The target is an HTH marR-type domain-containing protein from Bacteroidota.

Target sequence: MKKRPIQEIRAFTRWYTDVIGLLDQHLLDSAWSLAEARLIYEIHAARHIQASQLIEMMHIDKSYLSRLLKKLEKEKIVSKKKSPGDGRAFLLSLTEKGQREFGMLNSASDEQIGRILEPLSEAQREELVGHMKAVMQLLNVKPDNYE

Starting minibinder sequence: MSAAERIRAVLDTFEPTDDVGERDRQGSRIALALWDIAEESGNEELRDIAFDINMLVEVEPHDPEALRALFARARALAS

Backbone model:
Amino acid sequence: MKKRPIQEIRAFTRWYTDVIGLLDQHLLDSAWSLAEARLIYEIHAARHIQASQLIEMMHIDKSYLSRLLKKLEKEKIVSKKKSPGDGRAFLLSLTEKGQREFGMLNSASDEQIGRILEPLSEAQREELVGHMKAVMQLLNVKPDNYE
Amino acid sequence: MSAAERIRAVLDTFEPTDDVGERDRQGSRIALALWDIAEESGNEELRDIAFDINMLVEVEPHDPEALRALFARARALAS
Repeated sequence: MKKRPIQEIRAFTRWYTDVIGLLDQHLLDSAWSLAEARLIYEIHAARHIQASQLIEMMHIDKSYLSRLLKKLEKEKIVSKKKSPGDGRAFLLSLTEKGQREFGMLNSASDEQIGRILEPLSEAQREELVGHMKAVMQLLNVKPDNYE
Repeated sequence: MSAAERIRAVLDTFEPTDDVGERDRQGSRIALALWDIAEESGNEELRDIAFDINMLVEVEPHDPEALRALFARARALAS
């Protein structure tokens, strides 16, 4: 395999992660890491979800998820409850505080993207979205799980 | 009956087996019982153990050694 495509993609990755702050200890100047913010998003989107579903969706280790959920529950962001209709399951949901944290993360994300798009015309914004979708398609990643 | 006695009683119901489905059913039952004890006694560590047992038996790969370790941690809280 030629080295040039590898080098170019690695350069893009370094640049892009800096642009959107993915290497920051706290994502979007929030209290949360990237993994924690993704958990908040996934639980919000599902409304009620089992830990097994999160592991499958996020492709993360059970021990790691356990540690993240313990932190989020200690911070009163996530609640754990027995399923009323399934004697075999625990359900995760966001607390009222968790919903507010999701709202703040969501707004901060919109503002960050808005600043990136601001100098672009409408046509350039559509072109950028088209390029991003093409990248996701070529890497065989479904875009419907990203919001 | 004390919380410690209840924890030990619940854990003592576990019957080791090579049948994955049966082991998972027992683990789920034990997790739910330990959760109830934890909620009634205010034992946060036991509550976390109960949740972890349930998560372990819901998700492959199956890990009976990890399950036994979680039971041992719960039993230590009953000492």

All structures and outcomes here are predictions from a model, and none has been checked by experiment.

The first mutant edits the binder's third helix: aspartate 48 to glutamate, aspartate 52 to glycine and valine 59 to isoleucine. It ranks better than the starting design and becomes the reference. Glu48 trades packing on target Lys70 for Lys74, while staying near the like-charged Glu73. Gly52 gives up a hydrogen bond to target Ser66 and a salt bridge with Lys70. Where Val59 met target Ser52, Ile55 and Lys62, the larger Ile59 lies against Ala51, Ile55, Leu65 and Ser66, a mostly nonpolar patch that may suit it. The pose shifts too: the binder's second helix leaves target Lys82, and binder Glu44 pairs with target Lys76. No single edit can be credited.

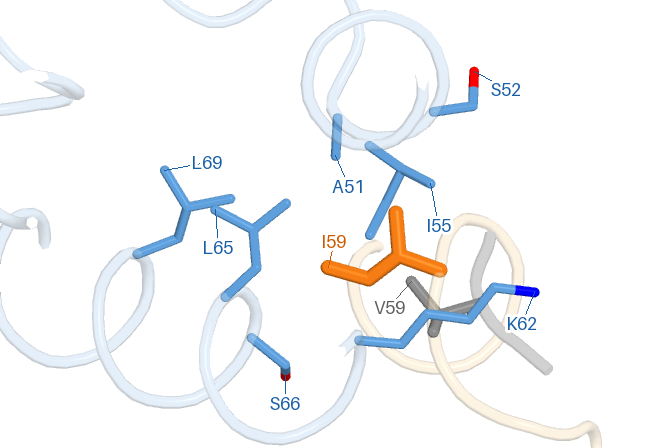
Valine 59 to isoleucine near target Ala51, Ile55, Leu65 and Ser66, with the old binder laid onto the new pose; the old side chain is gray, the new one orange and the target's residues blue. Throughout, dashed lines are the polar contacts of just the one model drawn; the text counts only contacts that most of the models share.

The next mutant takes glycine 52 to aspartate, isoleucine 59 to valine and leucine 77 to alanine. It ranks worse than the reference. Asp52 recovers its bonds to target Ser66 and Lys70, but Val59 reaches only target Ser52 and Ile55, and the Lys82 contacts return. Position 77, in the fourth helix, has no lasting target contact either way. The result hints that Gly52 and Ile59 help, though the edit at 77 clouds the comparison.

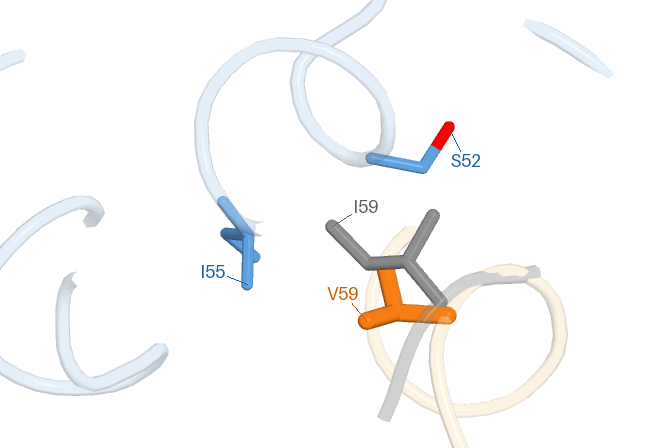
Isoleucine 59 to valine beside target Ser52 and Ile55, with the old binder laid onto the new pose.

Together, glutamate 48 to arginine, alanine 50 to methionine and glutamate 60 to isoleucine are predicted to be very damaging. The model cannot place this binder reliably, so only the old contacts offer clues. Binder Ala50 merely grazes target Phe90, but Glu60, in the loop after the third helix, hydrogen-bonds to target Ser66 and forms a salt bridge with Lys70. Isoleucine can do neither, which may be part of the cost.

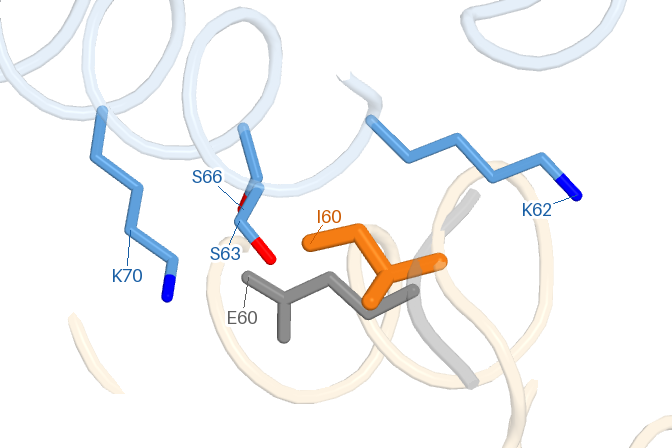
Glutamate 60 to isoleucine near target Ser66 and Lys70, with the mutant laid onto the reference pose.

Editing arginine 47 to methionine makes the design far less likely to bind, by the model, and leaves its pose uncertain. In the reference, this third-helix arginine forms a salt bridge with target Glu73 while sitting near the positive Lys76. Methionine is long but neutral, so the salt bridge seems to be worth more than relief from that repulsion.

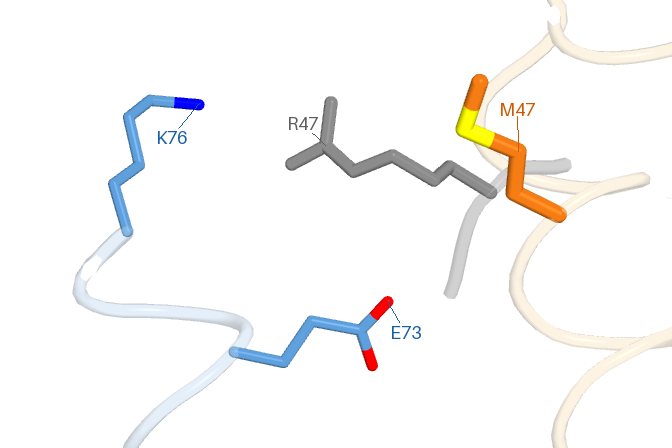
Arginine 47 to methionine, with target Glu73 and Lys76.

With isoleucine 59 to phenylalanine, the mutant ranks far worse. No dependable pose emerges. The patch around target Ile55 and Leu65 accepts a branched aliphatic side chain, and a rigid ring may be too bulky for it.

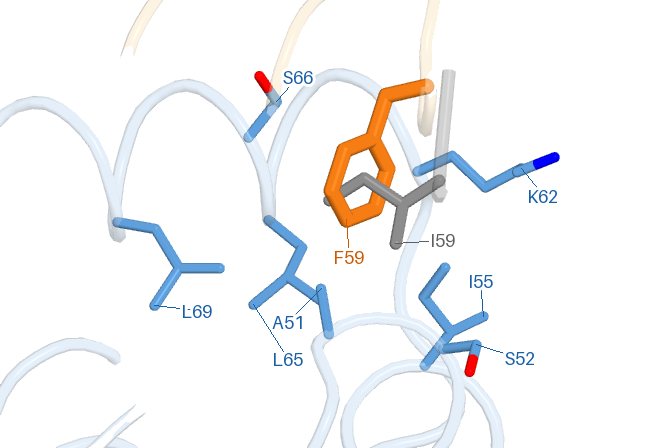
Isoleucine 59 to phenylalanine among target Ala51, Ile55, Leu65 and Ser66.

A mutant combining arginine 47 to leucine, phenylalanine 51 to methionine and methionine 55 to glutamate is predicted to diminish binding sharply. Its placement is unresolved. Besides removing the salt bridge to target Glu73, it alters the hydrophobic middle of the third helix, where binder Phe51 and Met55 both rest on target Leu69 and Leu92. A charge at 55 is probably costly to bury, but the three effects cannot be separated.

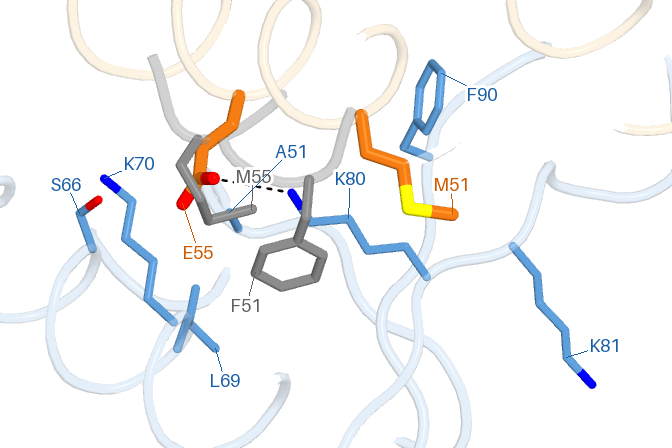
Phenylalanine 51 to methionine and methionine 55 to glutamate, near target Ala51, Leu69, Lys70 and Phe90.

On its own, phenylalanine 51 to glutamate ranks far worse. The reference ring packs against target Leu69, Lys70, Glu73, Phe90 and Leu92, whereas the mutant has no trustworthy pose. Glutamate would bring a negative charge into largely oily surroundings and close to target Glu73, a likely double penalty.

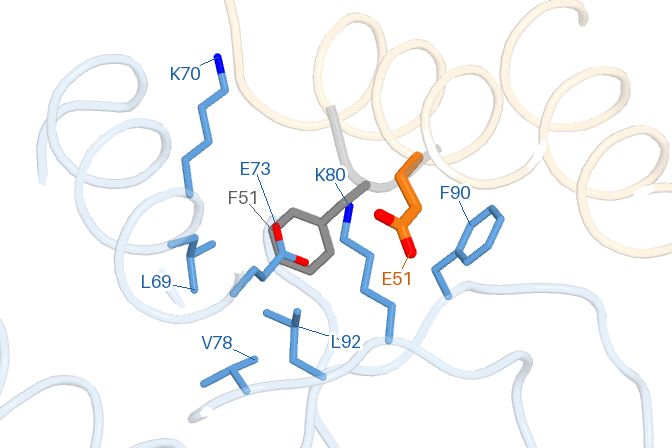
Phenylalanine 51 to glutamate among target Leu69, Glu73, Phe90 and Leu92.

In the second helix, the edit is tryptophan 35 to leucine. The model finds this mutant much less likely to bind. Leucine still touches target Lys80 and Phe90, as tryptophan did, and the only contact lost elsewhere is an unfavorable one, between binder Glu48 and target Glu73. The contacts therefore do not explain the drop, though the broad indole may cover this surface more fully.

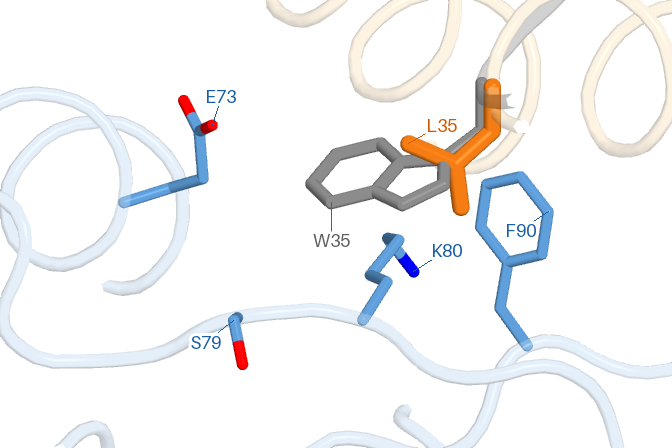
Tryptophan 35 to leucine beside target Lys80 and Phe90.

Alanine 50 to lysine is predicted to be highly damaging. The model loses confidence in the pose, although this third-helix alanine only brushes target Phe90. So light a contact explains little. A long, positive side chain might crowd the interface or be repelled by target Lys80.

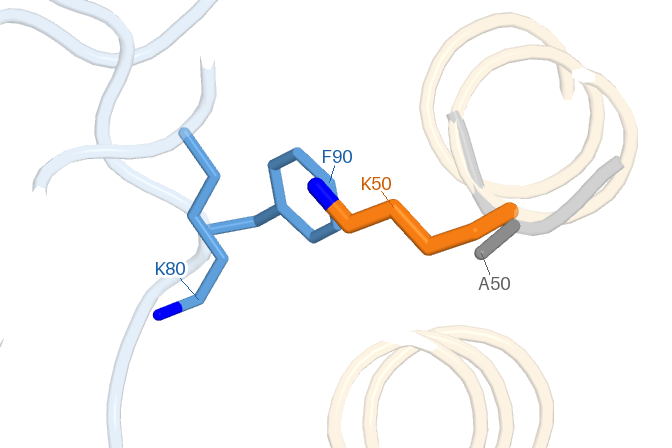
Alanine 50 to lysine near target Lys80 and Phe90, with the mutant laid onto the reference pose.

Another mutant carries alanine 31 to glycine, phenylalanine 51 to tryptophan and asparagine 54 to aspartate. It ranks far below the reference and finds no convincing placement. All three original residues lean on target Phe90. Glycine removes a methyl group and can loosen the second helix, tryptophan needs more room, and aspartate puts a charge by the target's ring. Any of these could contribute.

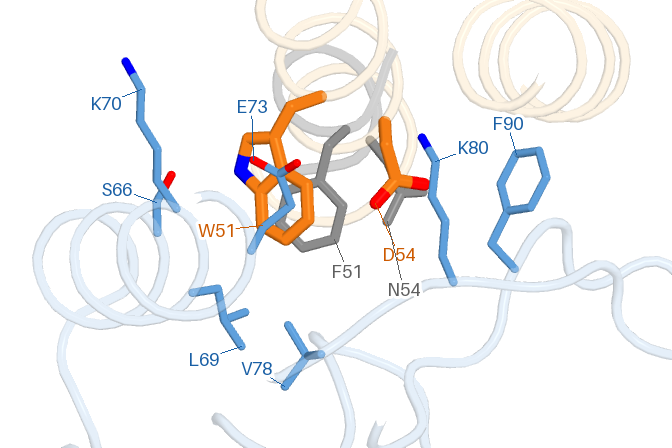
Phenylalanine 51 to tryptophan and asparagine 54 to aspartate, near target Leu69, Lys80 and Phe90.

Alanine 31 to proline, glutamate 58 to glutamine and isoleucine 59 to leucine are jointly predicted to weaken binding greatly. The binder shifts, and Pro31, a poor helix former, hardly reaches target Phe90. Gln58 keeps a hydrogen bond to target Ser52 but loses those that glutamate made to the backbone of Ala51 and Ser52, perhaps because an amide is a weaker acceptor. Leu59 leaves target Ala51, Leu65 and Ser66 for Ser52 and Lys62, while staying on Ile55. The salt bridge from binder Glu44 to target Lys76 also goes.

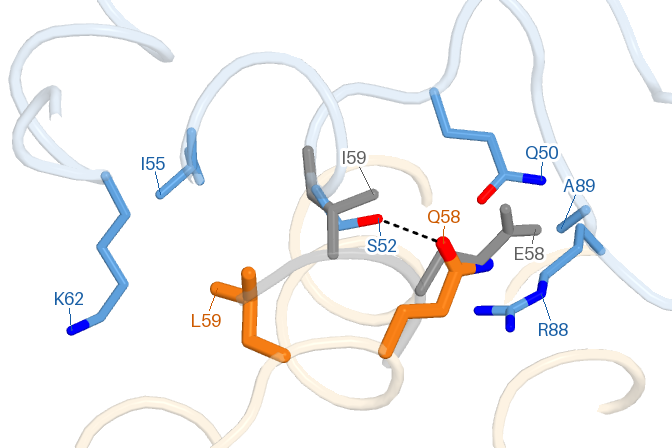
Isoleucine 59 to leucine and glutamate 58 to glutamine near target Ser52, Ile55 and Lys62, with the old binder laid onto the new pose.

Reversing a loop charge, glutamate 60 to lysine, gives a mutant that ranks much worse. The hydrogen bond to target Ser66 and the salt bridge with Lys70 disappear, and Lys60 only skims target Lys62. The second helix slides back toward target Lys82. This lysine-rich stretch of the target appears to prefer an acidic partner.

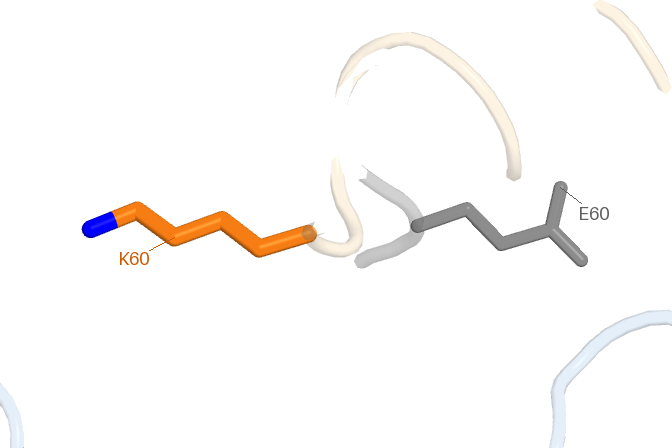
Glutamate 60 to lysine, with the old binder laid onto the new pose and no target residue close enough to be drawn.

With leucine 32 to valine, glutamate 48 to glutamine and alanine 50 to leucine, binding is far less likely, by the model. No reliable pose remains. Valine may be too short to replace Leu32 against target Lys80 and Phe90, and position 50 is enlarged, as in the lysine mutant. Any benefit from removing the charge near target Glu73 is hidden.

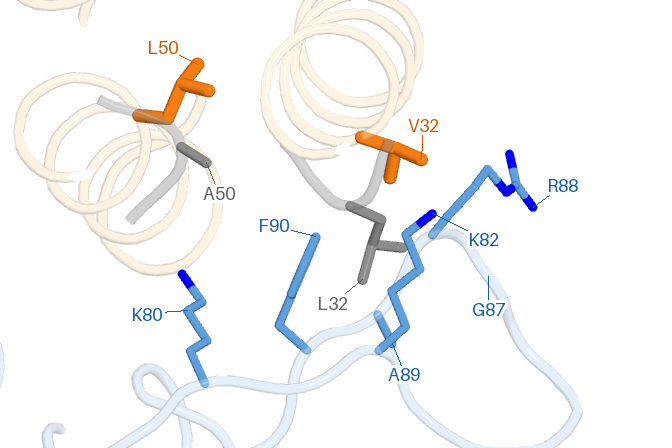
Leucine 32 to valine and alanine 50 to leucine, near target Lys80, Arg88 and Phe90.

Tryptophan 35 to leucine returns, joined by glutamate 48 to alanine and isoleucine 59 to tyrosine. The combination ranks far worse, with its position on the target in doubt. Leu35 alone was already costly, as was a ring at 59, so this says little about Ala48, which would probably fall short of target Lys74.

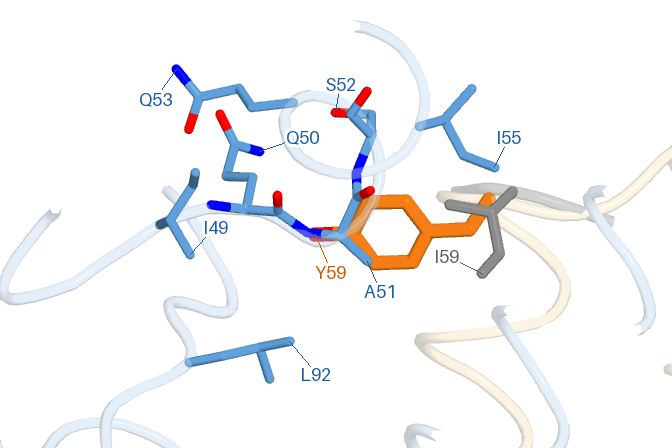
Isoleucine 59 to tyrosine near target Ala51, Ser52 and Ile55, with the mutant laid onto the reference pose.

Glutamate 48 to histidine is predicted to boost binding, and this mutant becomes the reference. Glutamate sat beside target Glu73, charge against like charge. Histidine instead hydrogen-bonds to Glu73 and packs against both it and target Lys74, while binder Phe51 gains contact with target Val78. Turning a repulsion into a hydrogen bond is the likely source of the gain.

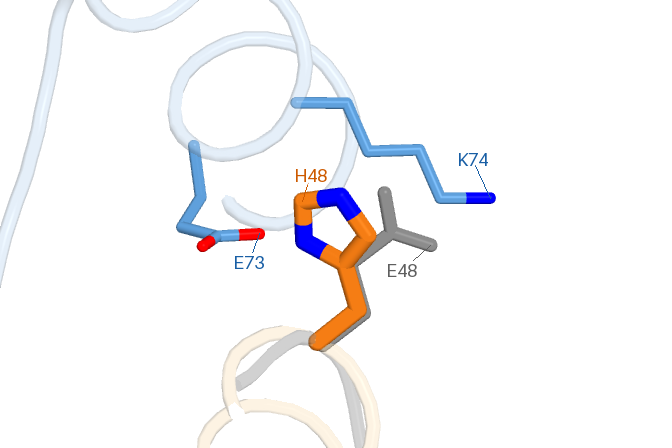
Glutamate 48 to histidine, with target Glu73 and Lys74.

The next edits are glutamate 39 to asparagine, histidine 48 to isoleucine and methionine 55 to alanine. Against the new reference they are predicted to be severely damaging, and the pose is unsettled. Glu39, in the second helix, has only a faint contact with target Lys82, so the other edits are likelier causes. Ile48 cannot hydrogen-bond to target Glu73, and Ala55 would vacate space against target Ala51, Leu69 and Lys70.

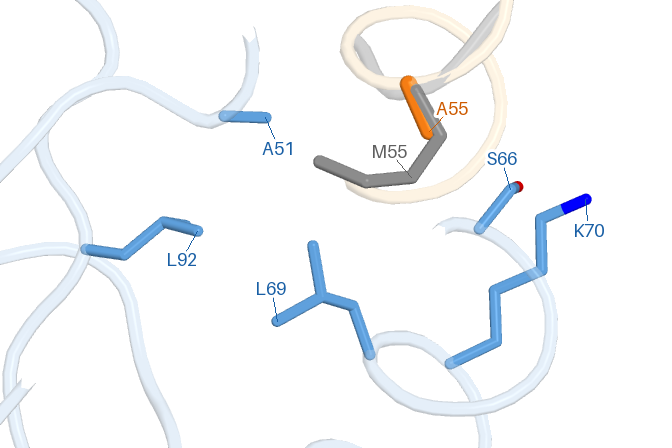
Methionine 55 to alanine near target Ala51, Leu69 and Lys70, with the mutant laid onto the reference pose.

Phenylalanine 51 to tyrosine adds just a hydroxyl group. The mutant ranks far worse and cannot be placed with confidence. The site lined by target Leu69, Val78, Phe90 and Leu92 may offer neither room nor a partner for that polar tip.

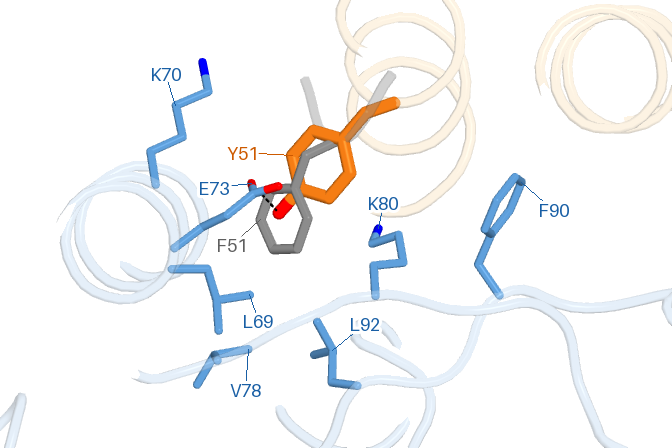
Phenylalanine 51 to tyrosine among target Leu69, Val78, Phe90 and Leu92.

For phenylalanine 51 to glutamine, the model predicts greatly diminished binding. It again offers no firm pose. Glutamine is neutral, so charge alone is unlikely to explain the earlier glutamate result. The target's pocket around Leu69 and Phe90 seems to need a well-fitted nonpolar side chain.

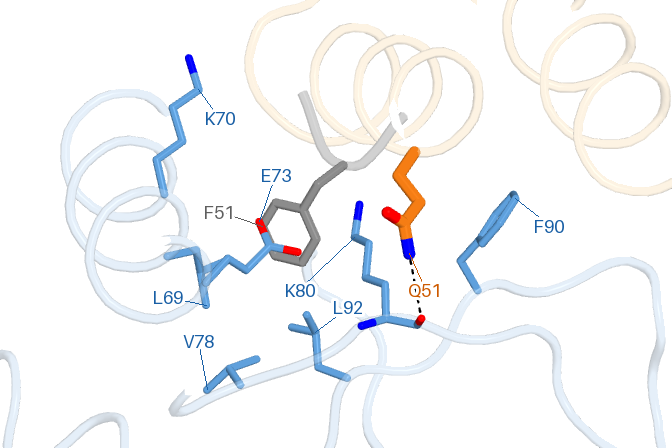
Phenylalanine 51 to glutamine among target Leu69, Val78, Phe90 and Leu92.

The best design overall is the His48 mutant, which also carries Gly52 and Ile59. It ranks better than the start, and its predicted interface is confident.

Final sequence: MSAAERIRAVLDTFEPTDDVGERDRQGSRIALALWDIAEESGNEELRHIAFGINMLVEIEPHDPEALRALFARARALAS

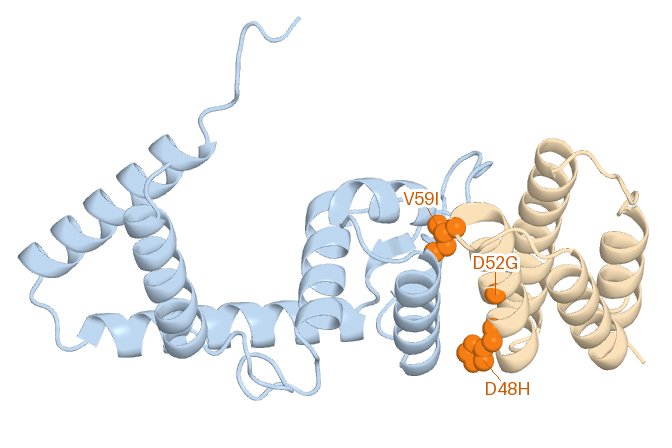
The whole final complex, with the target pale blue, the binder pale orange and the side chains that differ from the start as orange spheres.

For this target, the predictions favor a hydrophobic center with matched polar edges. Binder Phe51 fills the site around target Leu69, Val78, Phe90 and Leu92, flanked by Met55. Binder Trp35 and Leu32 cover target Lys80 and Phe90, and Ile59 fits against target Ile55 and Leu65. At the edges, the model prefers a positive Arg47 and a hydrogen-bonding His48 facing target Glu73, and an acidic Glu60 facing target Ser66 and Lys70. Binder Glu58 bonds to the backbone of target Ala51 and Ser52, and Glu44 pairs with target Lys76. Support for Leu32, Gly52, Met55 and Glu58 comes only from combined edits, and Glu44 is never varied.

The predictions argue against polar or charged side chains at binder position 51, even tyrosine, and against aromatic rings at 59. They also favor keeping 35 large and 50 small, retaining the charge at 47, and avoiding a positive charge at 60.